# Substitutions in a minibinder against bacterial nitrate reductase

Target, bacterial nitrate reductase (possibly a single domain): MARFFFNRRGQDPDTADASRRLTRDVREILALTEDDGVTVSEIACSHPECGDAETVILIMRLGKRTEAVKVLKPMAQVGLDDLRHALVSAVP

Starting minibinder, 63 residues: SNNGDSAAVNGIRKGRPVVVAVVKDKDYYVAIIWDEKGEPEYKEIPAKDFKSPEDVVEYILQQ

This is the structural model for those sequences.
Amino acid sequence: MARFFFNRRGQDPDTADASRRLTRDVREILALTEDDGVTVSEIACSHPECGDAETVILIMRLGKRTEAVKVLKPMAQVGLDDLRHALVSAVP
Amino acid sequence: SNNGDSAAVNGIRKGRPVVVAVVKDKDYYVAIIWDEKGEPEYKEIPAKDFKSPEDVVEYILQQ
Repeated sequence: MARFFFNRRGQDPDTADASRRLTRDVREILALTEDDGVTVSEIACSHPECGDAETVILIMRLGKRTEAVKVLKPMAQVGLDDLRHALVSAVP
Repeated sequence: SNNGDSAAVNGIRKGRPVVVAVVKDKDYYVAIIWDEKGEPEYKEIPAKDFKSPEDVVEYILQQ
């Protein structure tokens, strides 16, 4: 079975797997429903202490303003404690 | 639901470093621009004028 790597605007498979894991984890932590959206992206570091990359999470709750959260780690290194600390600001 | 239609990048906007993130929300792209201090700016851009979130990022960086 052949694997195709050109989906999702050039994202490699390891990053896509981490994105799916983090999306699931965010939905669980915030108790999001199917009416709510989450996106996870990885970008180059803007801060010397974050190493190679940082993770951007966008949360779209029905009827609310989109919330944006950053974690100063590559997606693969973002754990549940990181998510819980970062997502505190996503609660009004 | 989320169809995974998003993009994010480090860029330069009006000569300043920014982080831009864009996600499609129904008929609009929601764009978030962080400046060097981490202050978010939010924009809603009608989706009908763009083929992809990457095109929206490019548009934002040119403004």

The site lies along the target's strands, which present Ile43, Val56, Leu58, Met60, Ala68 and Lys70. Bordering this largely nonpolar surface are target loops that include Ala44 to His47 and Arg61 to Thr66. All structures and binding effects here come from computation, not measurement.

Each mutant is made from, and compared with, the template, meaning the best design so far.

## 1. V30A

Q: What happens when V30A trims a side chain in the binder's third strand?

A: Computed binding stays about the same. Alanine rests against target Thr66 just as valine does, so the extra methyl groups seem to offer no net benefit in this template. Val30 stays.

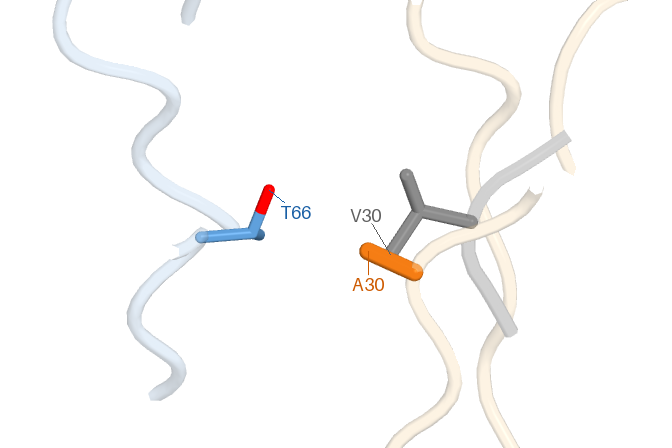
V30A beside target Thr66, with the old side chain in gray, the new one in orange and the target in blue. These views use one predicted model apiece and draw its polar contacts as dashes; the discussion ignores those that don't recur across predictions.

## 2. W34D

Q: How does the binder fare with W34D, also in the third strand?

A: Computed binding goes down. Trp34 covers target Val56, Ala68 and Lys70, whereas the aspartate mutant cannot be placed reliably on the target. A short, charged side chain is probably a poor cover for this mostly nonpolar patch, even with a lysine nearby. The template keeps Trp34.

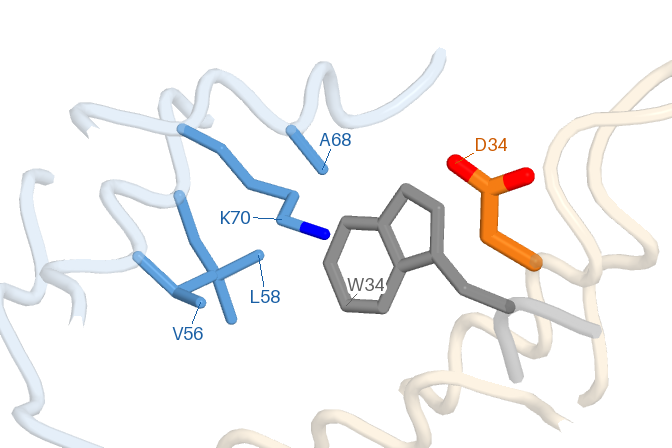
W34D with target Val56, Leu58, Ala68 and Lys70.

## 3. N3S

Q: What is the effect of N3S, in the binder's N-terminal loop?

A: There is no real change in computed binding. Neither asparagine nor serine keeps steady contact with the target, so there appears to be little to gain or lose. The substitution is not kept.

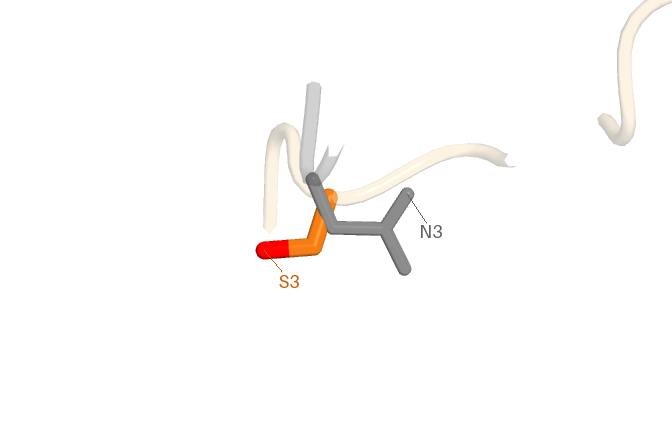
N3S, with no target residue close enough to draw.

## 4. I32L

Q: I32L moves a side-chain branch in the binder's third strand. What follows?

A: Computed binding holds level. Ile32 lies against target Leu58 and Ala68, while leucine meets Thr66 and Ala68, and binder Trp34 loses contact with target Lys70. One hydrophobic arrangement seems about as good as the other. Ile32 remains.

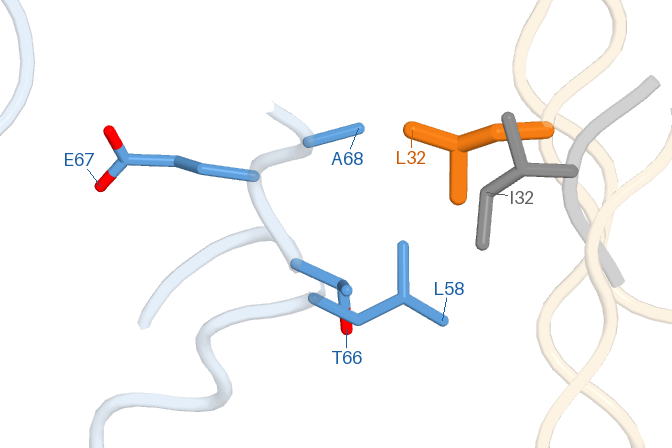
I32L with target Leu58, Thr66, Glu67 and Ala68.

## 5. P40K

Q: What does P40K do in the binder's fourth strand?

A: Computed binding goes up. Pro40 has no lasting target contact, but Lys40 forms a hydrogen bond to the backbone of target Ala68. Proline lacks a hydrogen-bond donor and fits strands poorly, so both the new bond and a more regular strand may contribute. This mutant becomes the template.

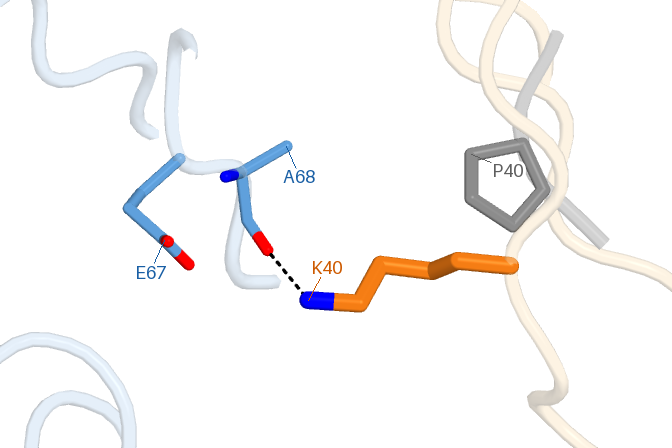
P40K with target Glu67 and Ala68.

## 6. L61I

Q: Does L61I, in the binder's helix, alter the prediction?

A: Computed binding is essentially unchanged. Leu61 only grazes target Arg3, and isoleucine has no steady partner on the target. Elsewhere, binder Ser6 comes to rest against target Thr39, without evident benefit. The template retains Leu61.

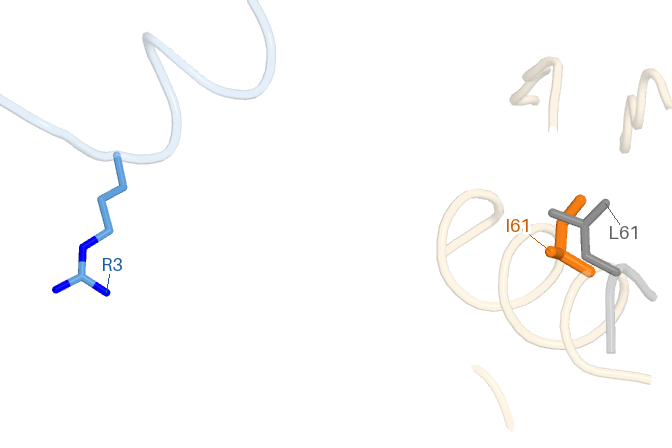
L61I with target Arg3.

## 7. W34F

Q: W34F puts a smaller aromatic group in the binder's third strand. How does it compare?

A: The mutant roughly matches the template in computed binding. Tryptophan here contacts target Val56, Ala68, Val69 and Lys70, and phenylalanine keeps all but Val56. Taken with W34D, this suggests that a broad nonpolar face matters more than tryptophan itself. Trp34 stays.

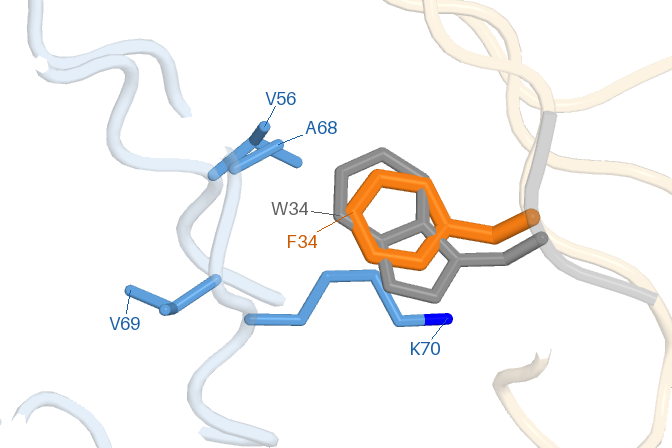
W34F with target Val56, Ala68, Val69 and Lys70.

## 8. N3H

Q: What comes of placing a ring in the binder's N-terminal loop with N3H?

A: Computed binding hardly moves. Histidine, like asparagine and serine, finds no stable contact with the target, which fits a position outside the interface. The template is unchanged.

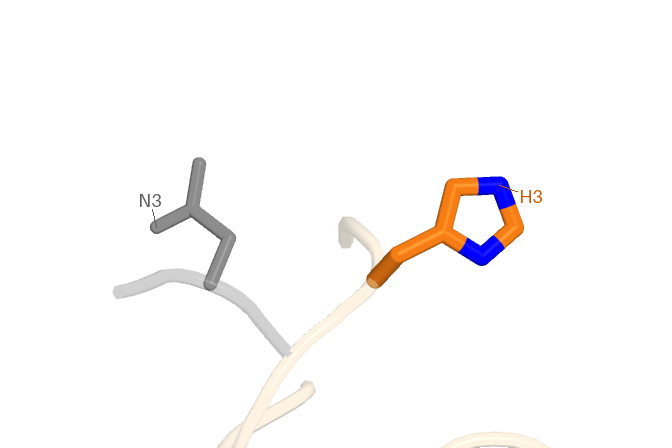
N3H, with the old binder laid onto the new pose and no target residue near enough to draw.

## 9. Y42Q

Q: How does Y42Q, which removes a ring from the binder's fourth strand, turn out?

A: Computed binding remains about level. Tyr42 leans on target Arg65, while glutamine only brushes Arg65 and Thr66, and the binder shifts its position on the target. The ring's contact appears dispensable, although the shift complicates that reading. Tyr42 is retained.

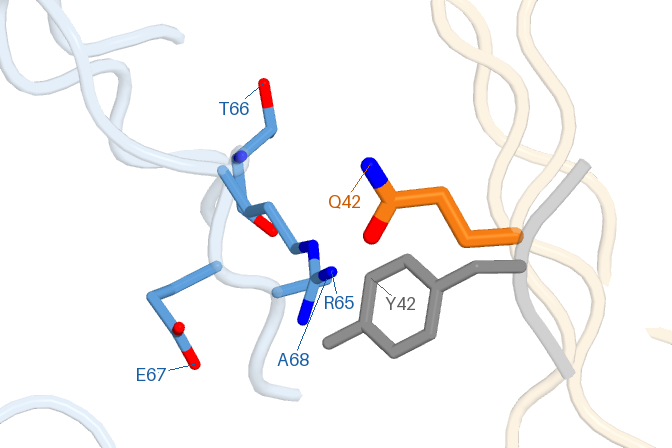
Y42Q with target Arg65, Thr66, Glu67 and Ala68.

## 10. I32Q

Q: What happens when I32Q introduces an amide into the binder's third strand?

A: Computed binding goes down sharply. Ile32 sits against target Ala68, and with glutamine no dependable bound arrangement emerges. Since leucine is tolerated, polarity is the likely problem: burying an amide is costly unless it finds hydrogen-bond partners. The template keeps Ile32.

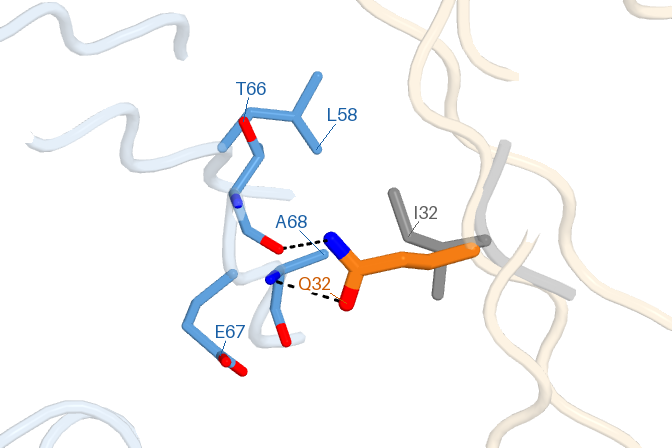
I32Q with target Leu58, Thr66, Glu67 and Ala68.

## 11. A8M

Q: A8M lengthens a side chain in the binder's first strand. What is the result?

A: It sends computed binding down. Ala8 lightly touches target Phe5, Phe6 and Ile43, whereas methionine lies across target Thr39, Ser41, Val56 and Leu58. The contacts do not explain the loss, and they show that touching more of the target need not improve a design. Ala8 stays.

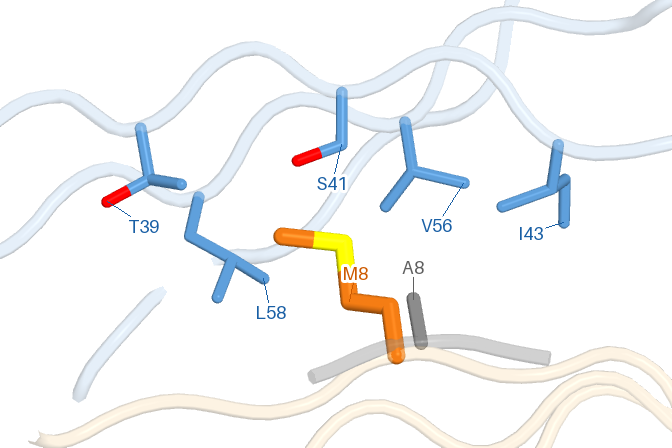
A8M with target Thr39, Ser41, Ile43, Val56 and Leu58.

## 12. N2S

Q: What does N2S do near the binder's N terminus?

A: It leaves computed binding much as it is. This loop position makes no persistent target contact with either side chain, which probably accounts for its indifference. The substitution is set aside.

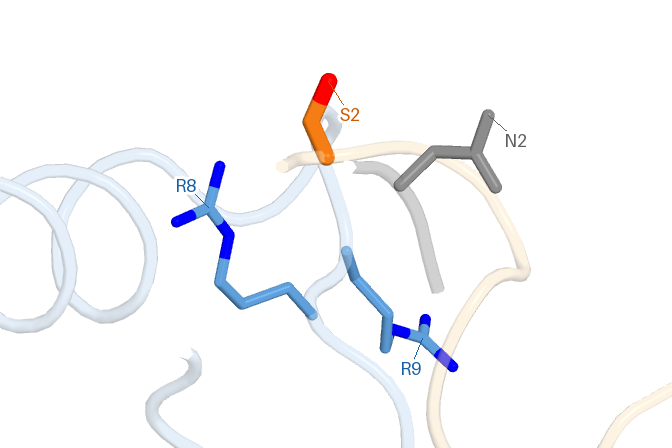
N2S with target Arg8 and Arg9.

## 13. D25R

Q: D25R reverses a charge in the loop between the binder's second and third strands. How does it fare?

A: Computed binding goes up. Asp25 has no steady target contact. Arginine lies against target Met60 and forms hydrogen bonds to target Thr66 and the backbone of Lys64. Its long hydrocarbon stem and donor-rich tip seem well suited to a place where a nonpolar surface meets a loop. The template now carries P40K and D25R.

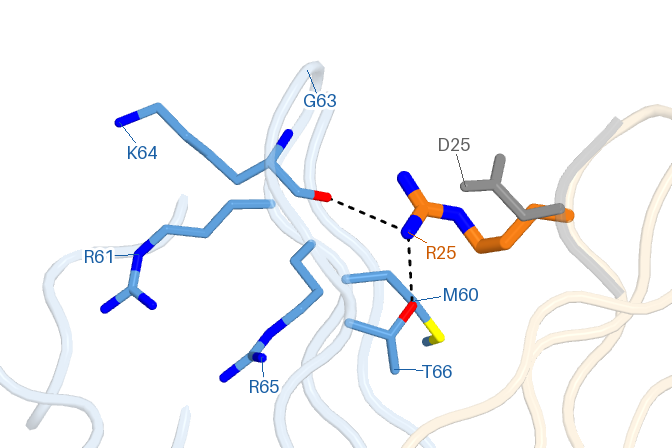
D25R with target Met60, Arg61, Gly63, Lys64, Arg65 and Thr66.

## 14. R25Q

Q: What if R25Q makes that binder position neutral but still polar?

A: With glutamine, computed binding goes down. The hydrogen bond to target Thr66 survives, but the contacts with target Met60 and the Lys64 backbone disappear. The Thr66 bond alone apparently cannot match what arginine provides. Arg25 stays.

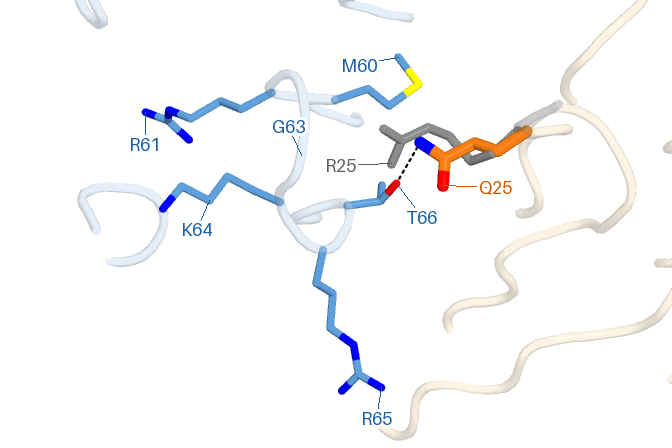
R25Q with target Met60, Arg61, Gly63, Lys64, Arg65 and Thr66.

## 15. R25S

Q: How does R25S, with a small hydroxyl side chain at the same position, compare?

A: Computed binding again goes down. Serine keeps none of arginine's contacts with target Met60, Lys64 or Thr66. It can form hydrogen bonds but is probably too short to reach these partners. The template retains Arg25.

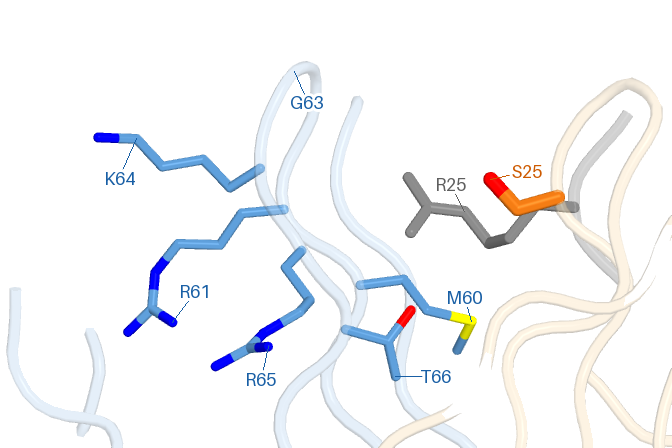
R25S with target Met60, Arg61, Gly63, Lys64, Arg65 and Thr66.

## 16. V30A

Q: What does V30A do in the third strand of the present template?

A: Computed binding goes up by a wide margin. Valine and alanine both touch target Thr66, so the contacts leave the gain unexplained. The same substitution is neutral in mutant 1, which lacks binder Lys40 and Arg25. Because Arg25 also engages target Thr66, a smaller neighbor may let it settle better, but no mutant separates its influence from that of Lys40. V30A joins the template.

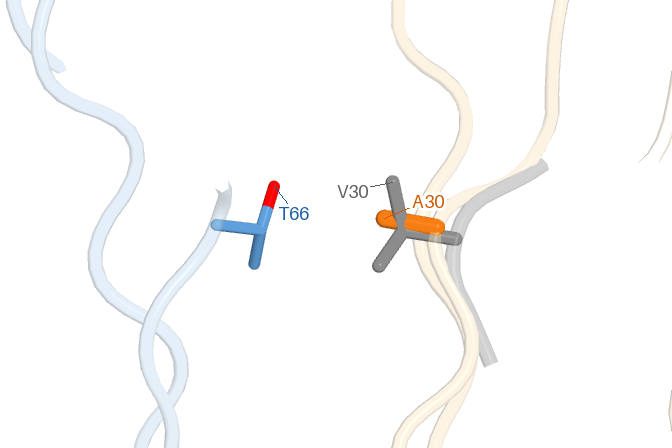
V30A with target Thr66.

## 17. W34F

Q: What does W34F do in the third strand of the updated template?

A: Computed binding is about even. Phenylalanine again gives up target Val56 while holding Ala68, Val69 and Lys70, and binder Ile32 picks up target Thr66. Either aromatic side chain seems adequate in both backgrounds. Trp34 remains.

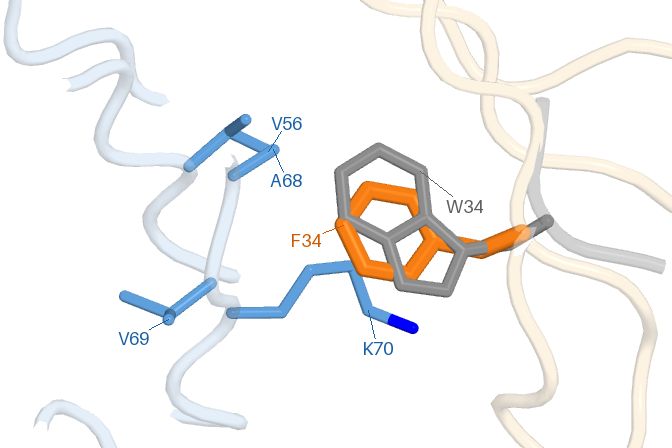
W34F with target Val56, Ala68, Val69 and Lys70.

## 18. A21M

Q: A21M lengthens a side chain in the binder's second strand. What follows?

A: Computed binding goes down steeply. Ala21 meets target Leu58, and methionine extends to Val56 and Ala68 as well. Binder Ile32 gains target Thr66 and Glu67, but binder Val19 loses target Lys70 and binder Trp34 loses target Val56. The added bulk may disturb an already close fit. The template keeps Ala21.

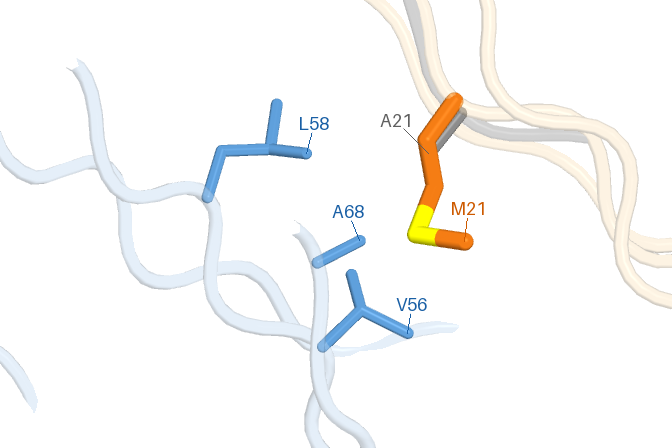
A21M with target Val56, Leu58 and Ala68.

## 19. K40F

Q: What is the effect of K40F, which places an aromatic ring in the binder's fourth strand?

A: The substitution brings computed binding down. The hydrogen bond from Lys40 to the backbone of target Ala68 is lost, and phenylalanine makes no steady contact in return. This suggests that merely avoiding proline here is not enough. Lys40 stays.

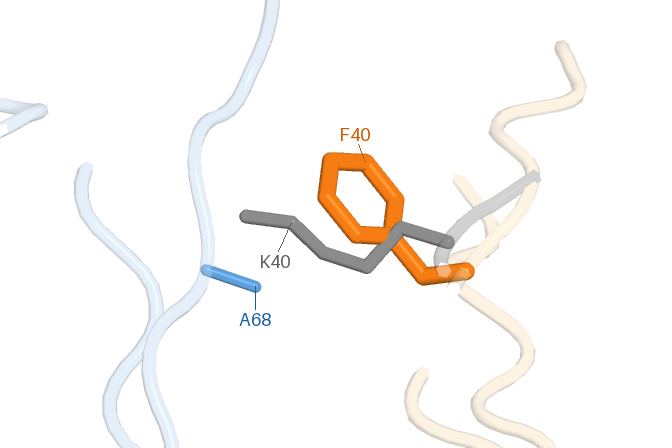
K40F with target Ala68.

## The best design

Mutant 16, carrying D25R, V30A and P40K, ranks highest. Its computed binding is far above that of the start, and its interface is predicted with confidence.

Final sequence: SNNGDSAAVNGIRKGRPVVVAVVKRKDYYAAIIWDEKGEKEYKEIPAKDFKSPEDVVEYILQQ

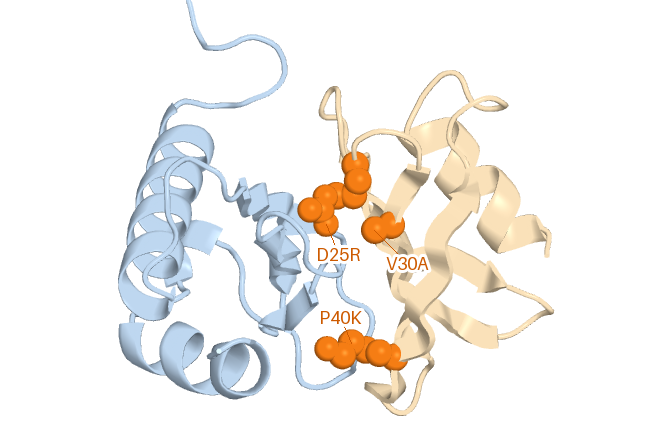
The whole final complex, with the target in pale blue, the binder in pale orange and the side chains changed by D25R, V30A and P40K as orange spheres.

## What this target wants from a binder

The predictions favor a closely fitting nonpolar face against the target's strands, supplied by binder Val19, Ala21, Val23, Ile32 and Trp34. Position 32 suits isoleucine or leucine, and position 34 tryptophan or phenylalanine.

Around that face, they favor hydrogen bonds to the target's backbone. Binder Lys40 bonds to target Ala68, and binder Arg25 reaches the backbone of target Arg61 and Lys64 in the final model while also engaging Met60 and Thr66. With both in place, alanine is strongly preferred to valine at binder position 30. Binder Asn10 bonds to the backbone of target Ala44 and Cys45, although its importance, like that of Val19 and Val23, is untested.

The substitutions tried at binder positions 2, 3, 42 and 61 make little difference. The predictions argue against polar replacements such as Gln32 or Asp34, methionine's bulk at 8 or 21, shorter side chains at 25, and proline or phenylalanine at 40.